User: The target is the pyruvate kinase C-terminal domain-containing protein.

Target sequence: MPNEVWKTVYFEKAGRENTDETLSLAKERAEKLGIRNVVIASITGATGVKASEVFKGFNLVVVTSVAGFEEPNVQNFLPGNRAIIGESGAKMATAAHAFGTLGRAVRKKFNTIQVDEIIANVLRLFGQGVKVACEVSCMAVDAGLLRTDEDAVAIGGTKYGSDTAIIIRPSNTHTFFDARIREIICKPRL

Starting nanobody, numbered sequentially: QVQLVESGGGLVQAGGSLRLSCAASGFTGSIDFMRWYRQAPGKEREWVAAIDVEDGTTYYADSVKGRFTISRDNAKNTVYLQMNSLKPEDTAVYYCNVLQIPDELTGRNYWGQGTQVTVSA

Folding the sequences together gives this model.
Amino acid sequence: MPNEVWKTVYFEKAGRENTDETLSLAKERAEKLGIRNVVIASITGATGVKASEVFKGFNLVVVTSVAGFEEPNVQNFLPGNRAIIGESGAKMATAAHAFGTLGRAVRKKFNTIQVDEIIANVLRLFGQGVKVACEVSCMAVDAGLLRTDEDAVAIGGTKYGSDTAIIIRPSNTHTFFDARIREIICKPRL
Amino acid sequence: QVQLVESGGGLVQAGGSLRLSCAASGFTGSIDFMRWYRQAPGKEREWVAAIDVEDGTTYYADSVKGRFTISRDNAKNTVYLQMNSLKPEDTAVYYCNVLQIPDELTGRNYWGQGTQVTVSA
């Protein structure tokens, strides 16, 4: 039986200009593999709105920033975008970030790097978008919105917008080493 | 040092107009959004409008749609809020906000000191 050959797209420039192509490439591969689960990070919901149009018919999970990440009780998600995403049938998750909630608290208080921060930095060897994609997949599982026995497309980015998509068998945060990054669909060459 | 300086507030009769401005200075790195919030006495601060600095896309809270317009002067890093058809319920301190987005899960918020808008019946 021959091995499968499939493309990985490397963007020459990171950032939001790649959003539409990232979503298109992610959809193409998901359809080829029969994957119905998609998770995407979206701090304002704008990227989530685009994803809700591209991924009609999928189990789409839009993961927001945790409320109060920098300033208590502040959420950057735009209410109009929340309404659009909800009307599409997509699900939303807002929760503590998998790689830096208590670890960040300990580092801020005691100036001591934590294991979750080390894990995040190892993932950043593949770029910030891979770290974000893995992170939102855990958060969606922990919210009960993705299953650990099904593959998903996870989408993240280096900055605002999307420039990274992976195929992952996701896990809970506390079982992260059970996760399997199966493919990188696209990422910045960086 | 990062500074956001609002101006243009004041007292106006219902049905009137005001134009707020906010000058942003001292930022390192790009600004992703410039936004307006407001806070009435005894209430929580609420979002009013936002503009995406890169592509100019605008967003509005339902309570102000059709009455308020956010805009930006690219050359001066200044955001404006044109407030028309003002109502007494628009009375609040209006805050300028800058959002920087290092990734789709994290945001850094910067706030101005606020400018008072009072709309009399």
């Amino acid at each position: 039986m021959p091995n499968e050959v499939w493309k990985t797209v490397y963007f020459e420039k990171a950032g939001r200009e790649n959003t539409d192509e990232t979503l298109s490439l992610a959809k193409e591969r998901a359809e080829k593999l029969g994957i119905r689960n998609v998770v995407i990070a979206s701090i304002t919901g704008a990227t989530g709105v685009k994803a809700s149009e591209v991924f009609k018919g999928f189990n789409l999970v839009v993961v927001t920033s945790v409320a109060g990440f920098e300033e208590p009780n502040v959420q950057n998600f735009l209410p109009g975008n929340r309404a659009i995403i909800g009307e599409s049938g997509a699900k939303m998750a807002t929760a503590a970030h998998a790689f830096g909630t208590l670890g960040r608290a300990v580092r801020k208080k005691f100036n001591t790097i934590q294991v979750d921060e080390i894990i995040a930095n190892v993932l950043r060897l593949f770029g910030q978008g891979v770290k974000v994609a893995c992170e939102v997949s855990c958060m969606a599982v922990d919210a009960g919105l993705l299953r650990t026995d099904e593959d998903a497309v996870a989408i993240g980015g280096t900055k605002y917008g999307s420039d990274t998509a992976i195929i992952i068998r996701p896990s809970n945060t506390h079982t992260f080493f059970d996760a399997r990054i199966r493919e990188i669909i696209c990422k910045p060459r960086l | 040092q990062v500074q956001l300086v609002e101006s243009g507030g004041g007292l106006v009769q219902a049905g009137g107009s005001l134009r707020l401005s906010c000058a942003a200075s001292g930022f390192t790195g790009s600004i992703d959004f410039m936004r307006w919030y407001r806070q009435a006495p005894g209430k929580e601060r609420e979002w009013v409008a936002a503009i995406d600095v890169e592509d100019g896309t605008t967003y509005y809270a339902d309570s102000v749609k059709g009455r308020f317009t956010i805009s930006r002067d690219n050359a001066k890093n200044t955001v404006y809020l044109q407030m028309n058809s003002l109502k007494p319920e628009d009375t609040a301190v209006y805050y300028c906000n800058v959002l920087q987005i290092p990734d789709e899960l994290t945001g850094r918020n910067y706030w101005g000191q606020g400018t008072q808008v009072t709309v009399s019946a």

All structures and binding changes here are computational predictions, not measurements. What does P102F do to the binder?

Model: P102F is expected to help and is carried forward. In CDR3, proline only grazes target T158 and K159, whereas phenylalanine forms a backbone-to-backbone hydrogen bond with K159. Binder R108 gains a salt bridge to target E70, while binder L105 and N109 lose backbone hydrogen bonds. Removing proline's constraint may let the loop settle differently.

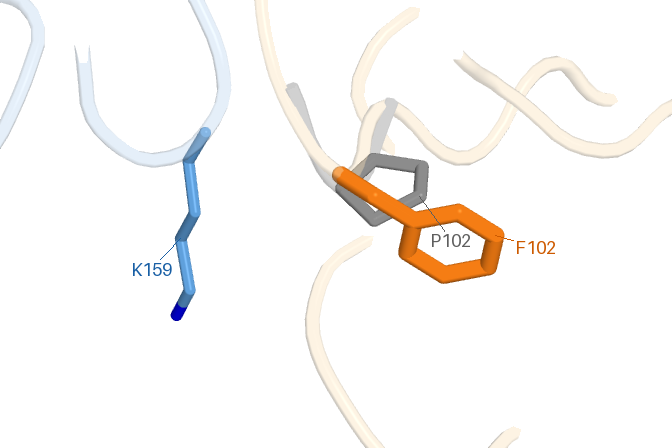
P102F beside target K159, with the old side chain gray, the new one orange and the target blue. Here and below, any dashes link polar atoms that lie close in one sampled model; the discussion ignores those that don't recur across predictions.

User: What about E104T+L105E?

Model: This pair is expected to hurt badly. Binder E104 normally hydrogen bonds to target T47 and the backbone of I43 and G161, while binder L105 nestles against target A41, V132, E135 and V136. The variant has no reliable pose. Shortening the glutamate or putting charge in a largely hydrophobic pocket could each be responsible.

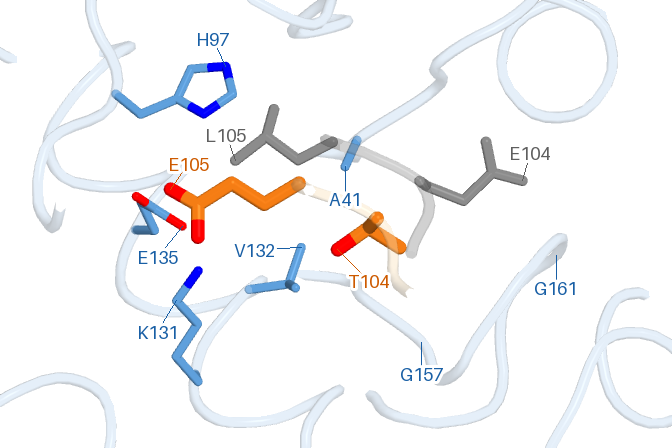
E104T+L105E laid onto the earlier pose, near target A41, V132, E135 and G161.

User: And E104D by itself?

Model: E104D is expected to hurt severely. Aspartate keeps the hydrogen bonds to target I43, T47 and G161 and adds backbone bonds with S42 and K159, so the contacts don't explain the loss. Possibly the shorter side chain reaches those partners only by straining the loop.

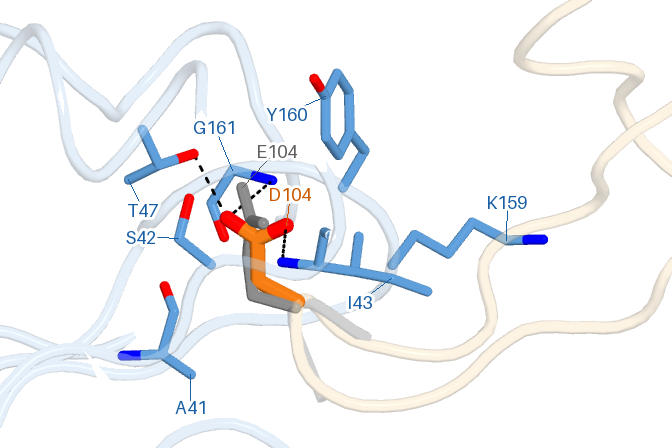
E104D among target S42, I43, T47, K159 and G161.

User: How does L99E+L105F fare?

Model: It is expected to hurt greatly, and its placement is uncertain. Binder L99, which lay against target N76, becomes charged, and a rigid ring replaces the leucine beside target V132 and V136. Either substitution might disrupt the fit.

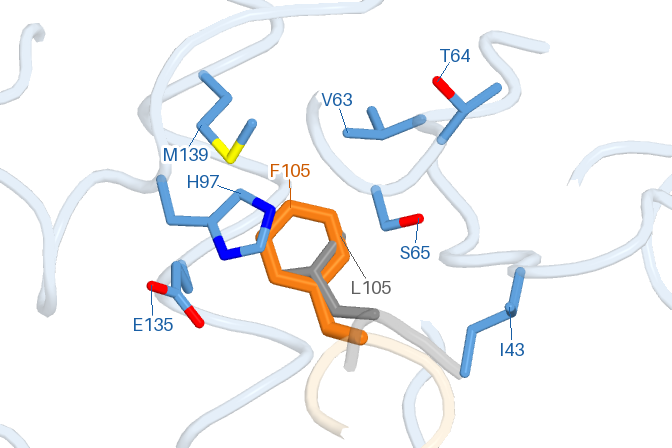
L105F near target V63, H97, E135 and M139.

User: What happens with D55E?

Model: Little change is expected, so it isn't adopted. This CDR2 residue keeps its salt bridge to target R16, and the longer glutamate adds some packing there. Either acid seems to serve.

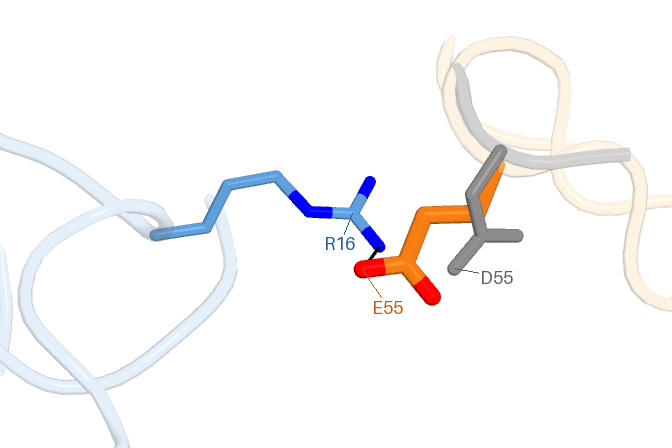
D55E beside target R16.

User: What does E104Q do?

Model: It is expected to hurt a great deal. Glutamine has glutamate's length and still hydrogen bonds to target I43, T47 and G161, so lost contacts aren't the explanation. Backbone NH groups and a threonine hydroxyl can bind a carboxylate especially well. Together with E104D, this suggests the site needs both charge and reach.

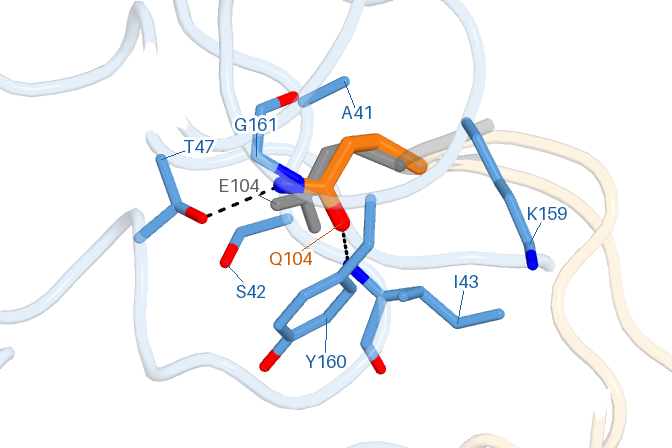
E104Q among target I43, T47, Y160 and G161.

User: And L105M?

Model: Predicted binding stays about level, and leucine remains. Methionine still touches target A41 and V136, but trades V132 and E135 for V63, T64, H97 and M139. The pocket apparently accepts a flexible hydrophobic chain without rewarding its extra reach.

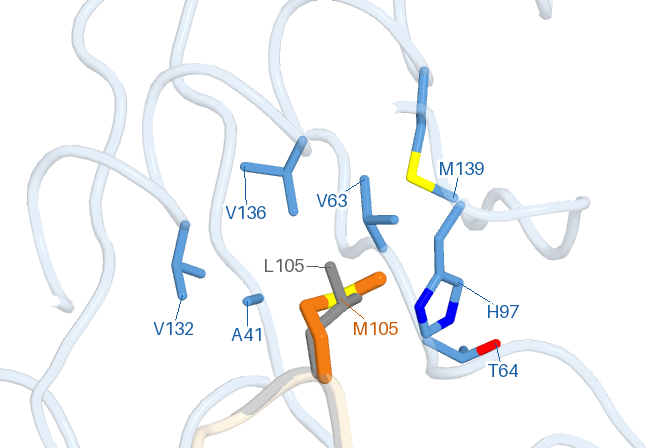
L105M among target A41, V63, H97, V136 and M139.

User: What comes of E104W+T106L?

Model: Together they are expected to hurt heavily, leaving no dependable pose. Tryptophan removes the carboxylate held by target I43, T47 and G161 and is probably too bulky there. Binder T106 had rested on target F69, and the effect of its replacement can't be separated.

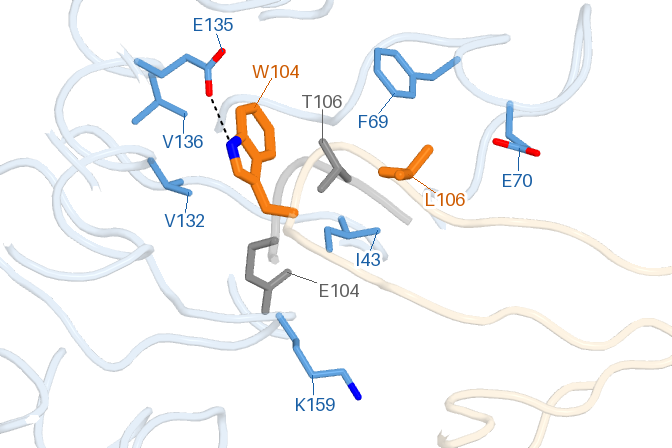
E104W+T106L near target I43, F69, V132 and K159.

User: How about R108K+N109T?

Model: This variant is expected to be roughly neutral and isn't kept. Binder R108's salt bridge to target E70 and binder N109's hydrogen bond to target N76 give way to glancing contacts. Those polar links therefore appear dispensable.

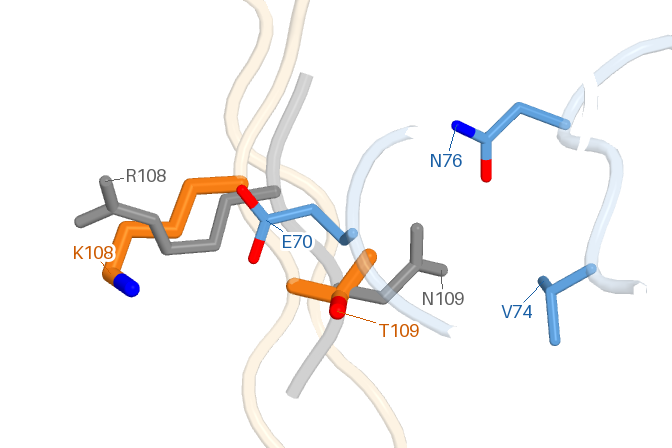
R108K+N109T beside target E70, V74 and N76.

User: And D103T+L105Y?

Model: The combination is expected to hurt. Threonine loses aspartate's hydrogen bond to target Q128 and its packing against V132. Tyrosine occupies the leucine's pocket and hydrogen bonds to target E135, but leaves A41. The salt bridge from binder R45 to target E71 also disappears, as does binder F102's backbone bond. Neither substitution can be blamed alone.

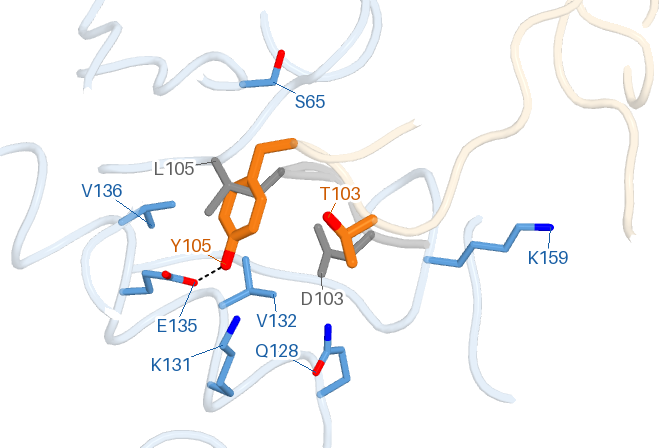
D103T+L105Y near target Q128, V132, E135 and V136.

User: What about E104N+L105Y?

Model: It is expected to hurt sharply. Asparagine gives up the hydrogen bonds to target I43 and T47, bonding to the backbone of G157, K159 and G161. Tyrosine packs broadly and again bonds to target E135. The larger loss than with D103T+L105Y points toward the missing glutamate, though it doesn't isolate it.

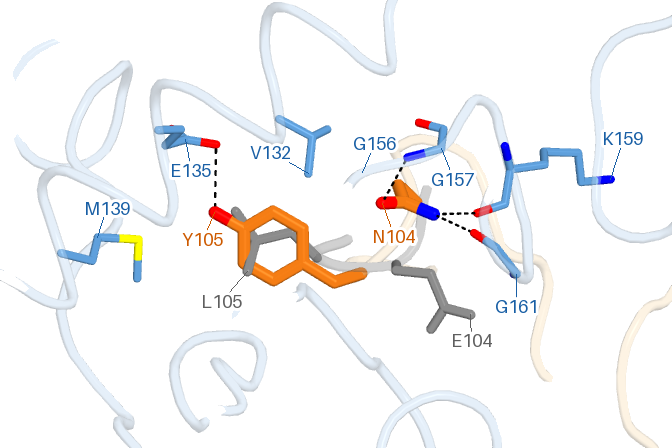
E104N+L105Y near target E135, G157, K159 and G161.

User: What does L99G+R108E do?

Model: This variant is expected to hurt badly and can't be placed with confidence. Glycine removes the side chain lying against target N76, while glutamate turns a salt bridge with target E70 into possible repulsion. Since R108K+N109T loses that bridge harmlessly, repulsion or the missing leucine seems the likelier cause.

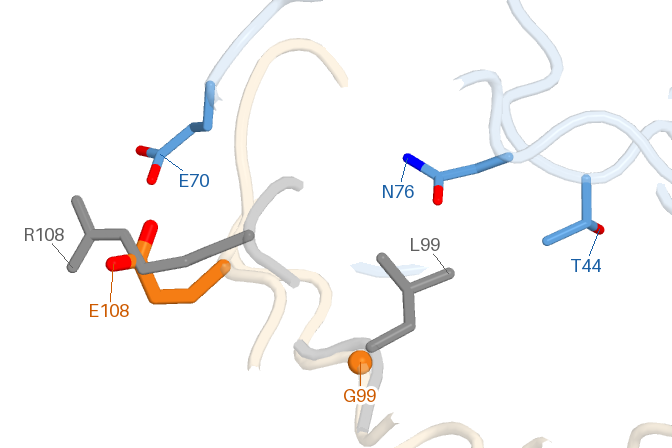
L99G+R108E laid onto the earlier pose, near target T44, E70 and N76.

User: And F102H?

Model: No real difference is expected, so phenylalanine stays. Histidine only brushes target T158 and K159 and lacks the backbone hydrogen bond. That suggests the benefit of P102F comes less from that bond than from replacing proline, or from having an aromatic ring.

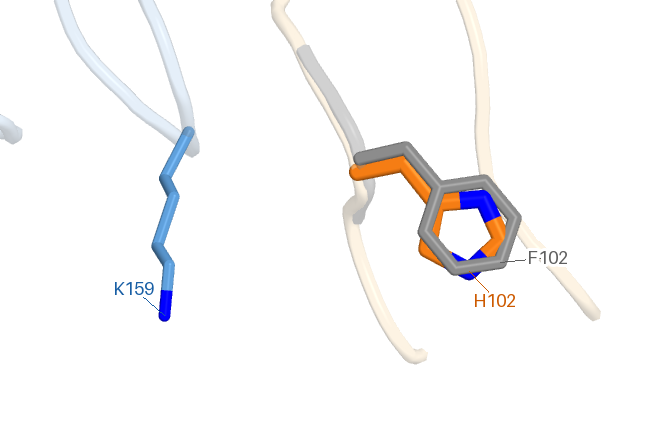
F102H beside target K159.

User: How does F33Y+D103N fare?

Model: It is expected to help, and both substitutions join P102F in the best design so far. In CDR1, tyrosine keeps phenylalanine's packing against target T44 and Y160 and adds hydrogen bonds to both. Neighboring binder D32 now also touches target Y160. Asparagine stays against target V132 but loses the bond to Q128, and binder F102 loses its backbone bond. The new hydroxyl is a plausible source of the gain, but removing aspartate's charge could also contribute.

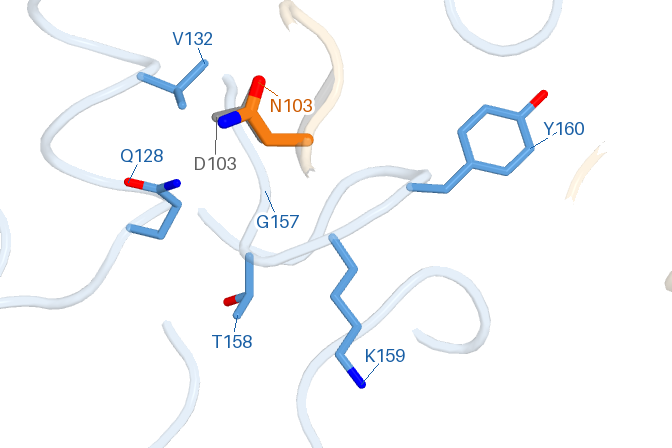
D103N near target Q128, V132, K159 and Y160.

User: What about N103Y+L105Q on that design?

Model: The pair is expected to hurt severely, with no trustworthy pose. Tyrosine adds bulk where asparagine met target V132, and glutamine brings a polar amide to the pocket lined by target A41, V132 and V136. Crowding, lost hydrophobic packing or both may be at work.

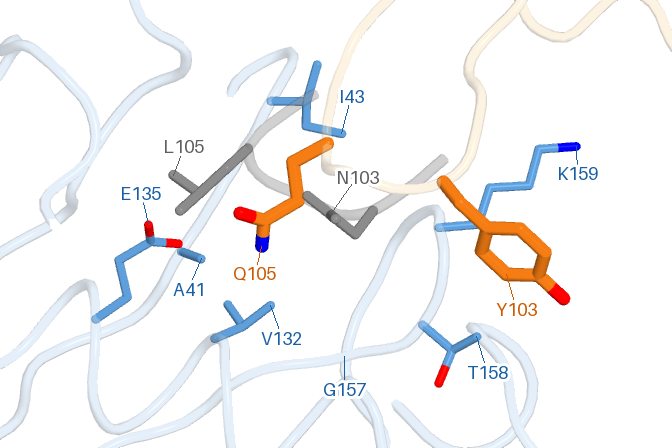
N103Y+L105Q near target A41, V132, E135 and K159.

User: And G107I?

Model: G107I is expected to hurt greatly. Glycine only skims target I43, F69 and E70, yet the isoleucine variant has no reliable placement. There may be no room for a side chain, or the loop may need backbone angles that favor glycine.

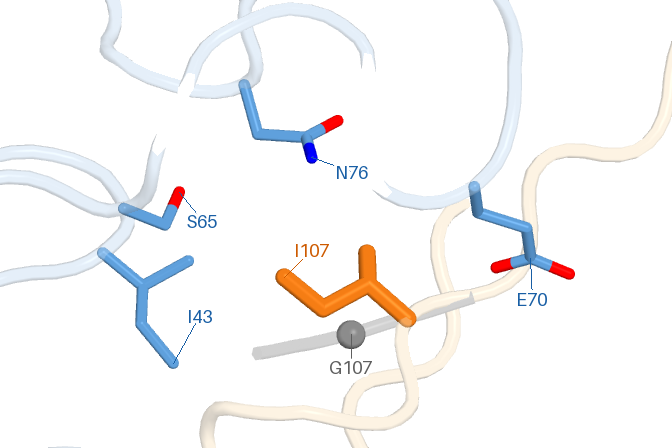
G107I near target I43, S65, E70 and N76.

User: What does L105E+G107H do?

Model: It is expected to hurt heavily, and the pose is again uncertain. A charge replaces the leucine beside target V132 and E135, while a ring replaces the glycine near target I43. Burying an acid beside another acid and crowding the loop are both plausible causes.

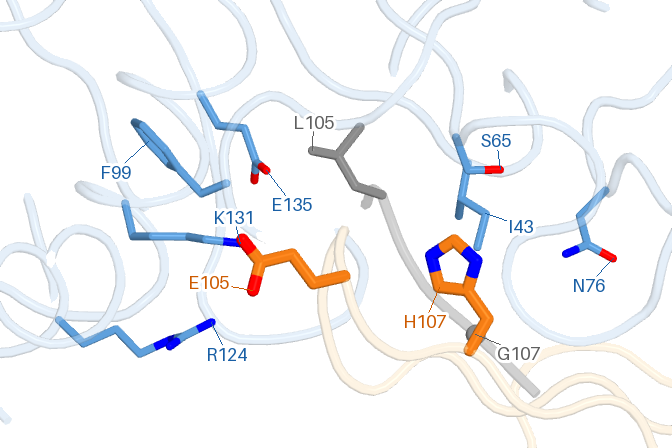
L105E+G107H laid onto the earlier pose, near target I43, S65, N76 and E135.

User: Which design is best overall?

Model: The one carrying F33Y+P102F+D103N, which has a confidently modelled interface and is predicted to bind better than the start.

Final sequence: QVQLVESGGGLVQAGGSLRLSCAASGFTGSIDYMRWYRQAPGKEREWVAAIDVEDGTTYYADSVKGRFTISRDNAKNTVYLQMNSLKPEDTAVYYCNVLQIFNELTGRNYWGQGTQVTVSA

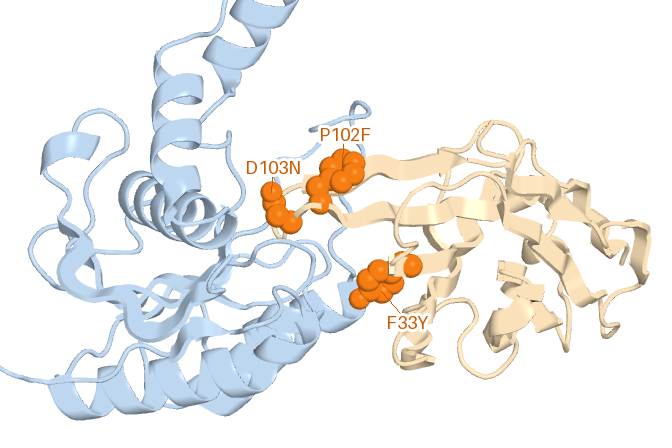
The final complex, with the target pale blue, the binder pale orange and the substituted side chains as orange spheres.

User: What does this target want from a binder?

Model: The predictions favor an interface centered on CDR3. Binder E104 should stay glutamate, reaching target T47 and the backbone of I43 and G161. Binder position 105 suits leucine or methionine against target A41 and V136, and 107 is best left as glycine. At binder position 102, phenylalanine or histidine is preferred over proline. Binder Y33, bonding to target T44 and Y160, is favored together with binder N103.

The edges look more tolerant: either acid at binder position 55 pairs with target R16, and R108K+N109T makes little difference.

The clearest things to avoid are replacing binder E104, even conservatively, and adding bulk at 107. Charged, polar or aromatic residues at binder position 105, loss of L99 and an acid at 108 also look unfavorable, though that evidence comes only from paired substitutions.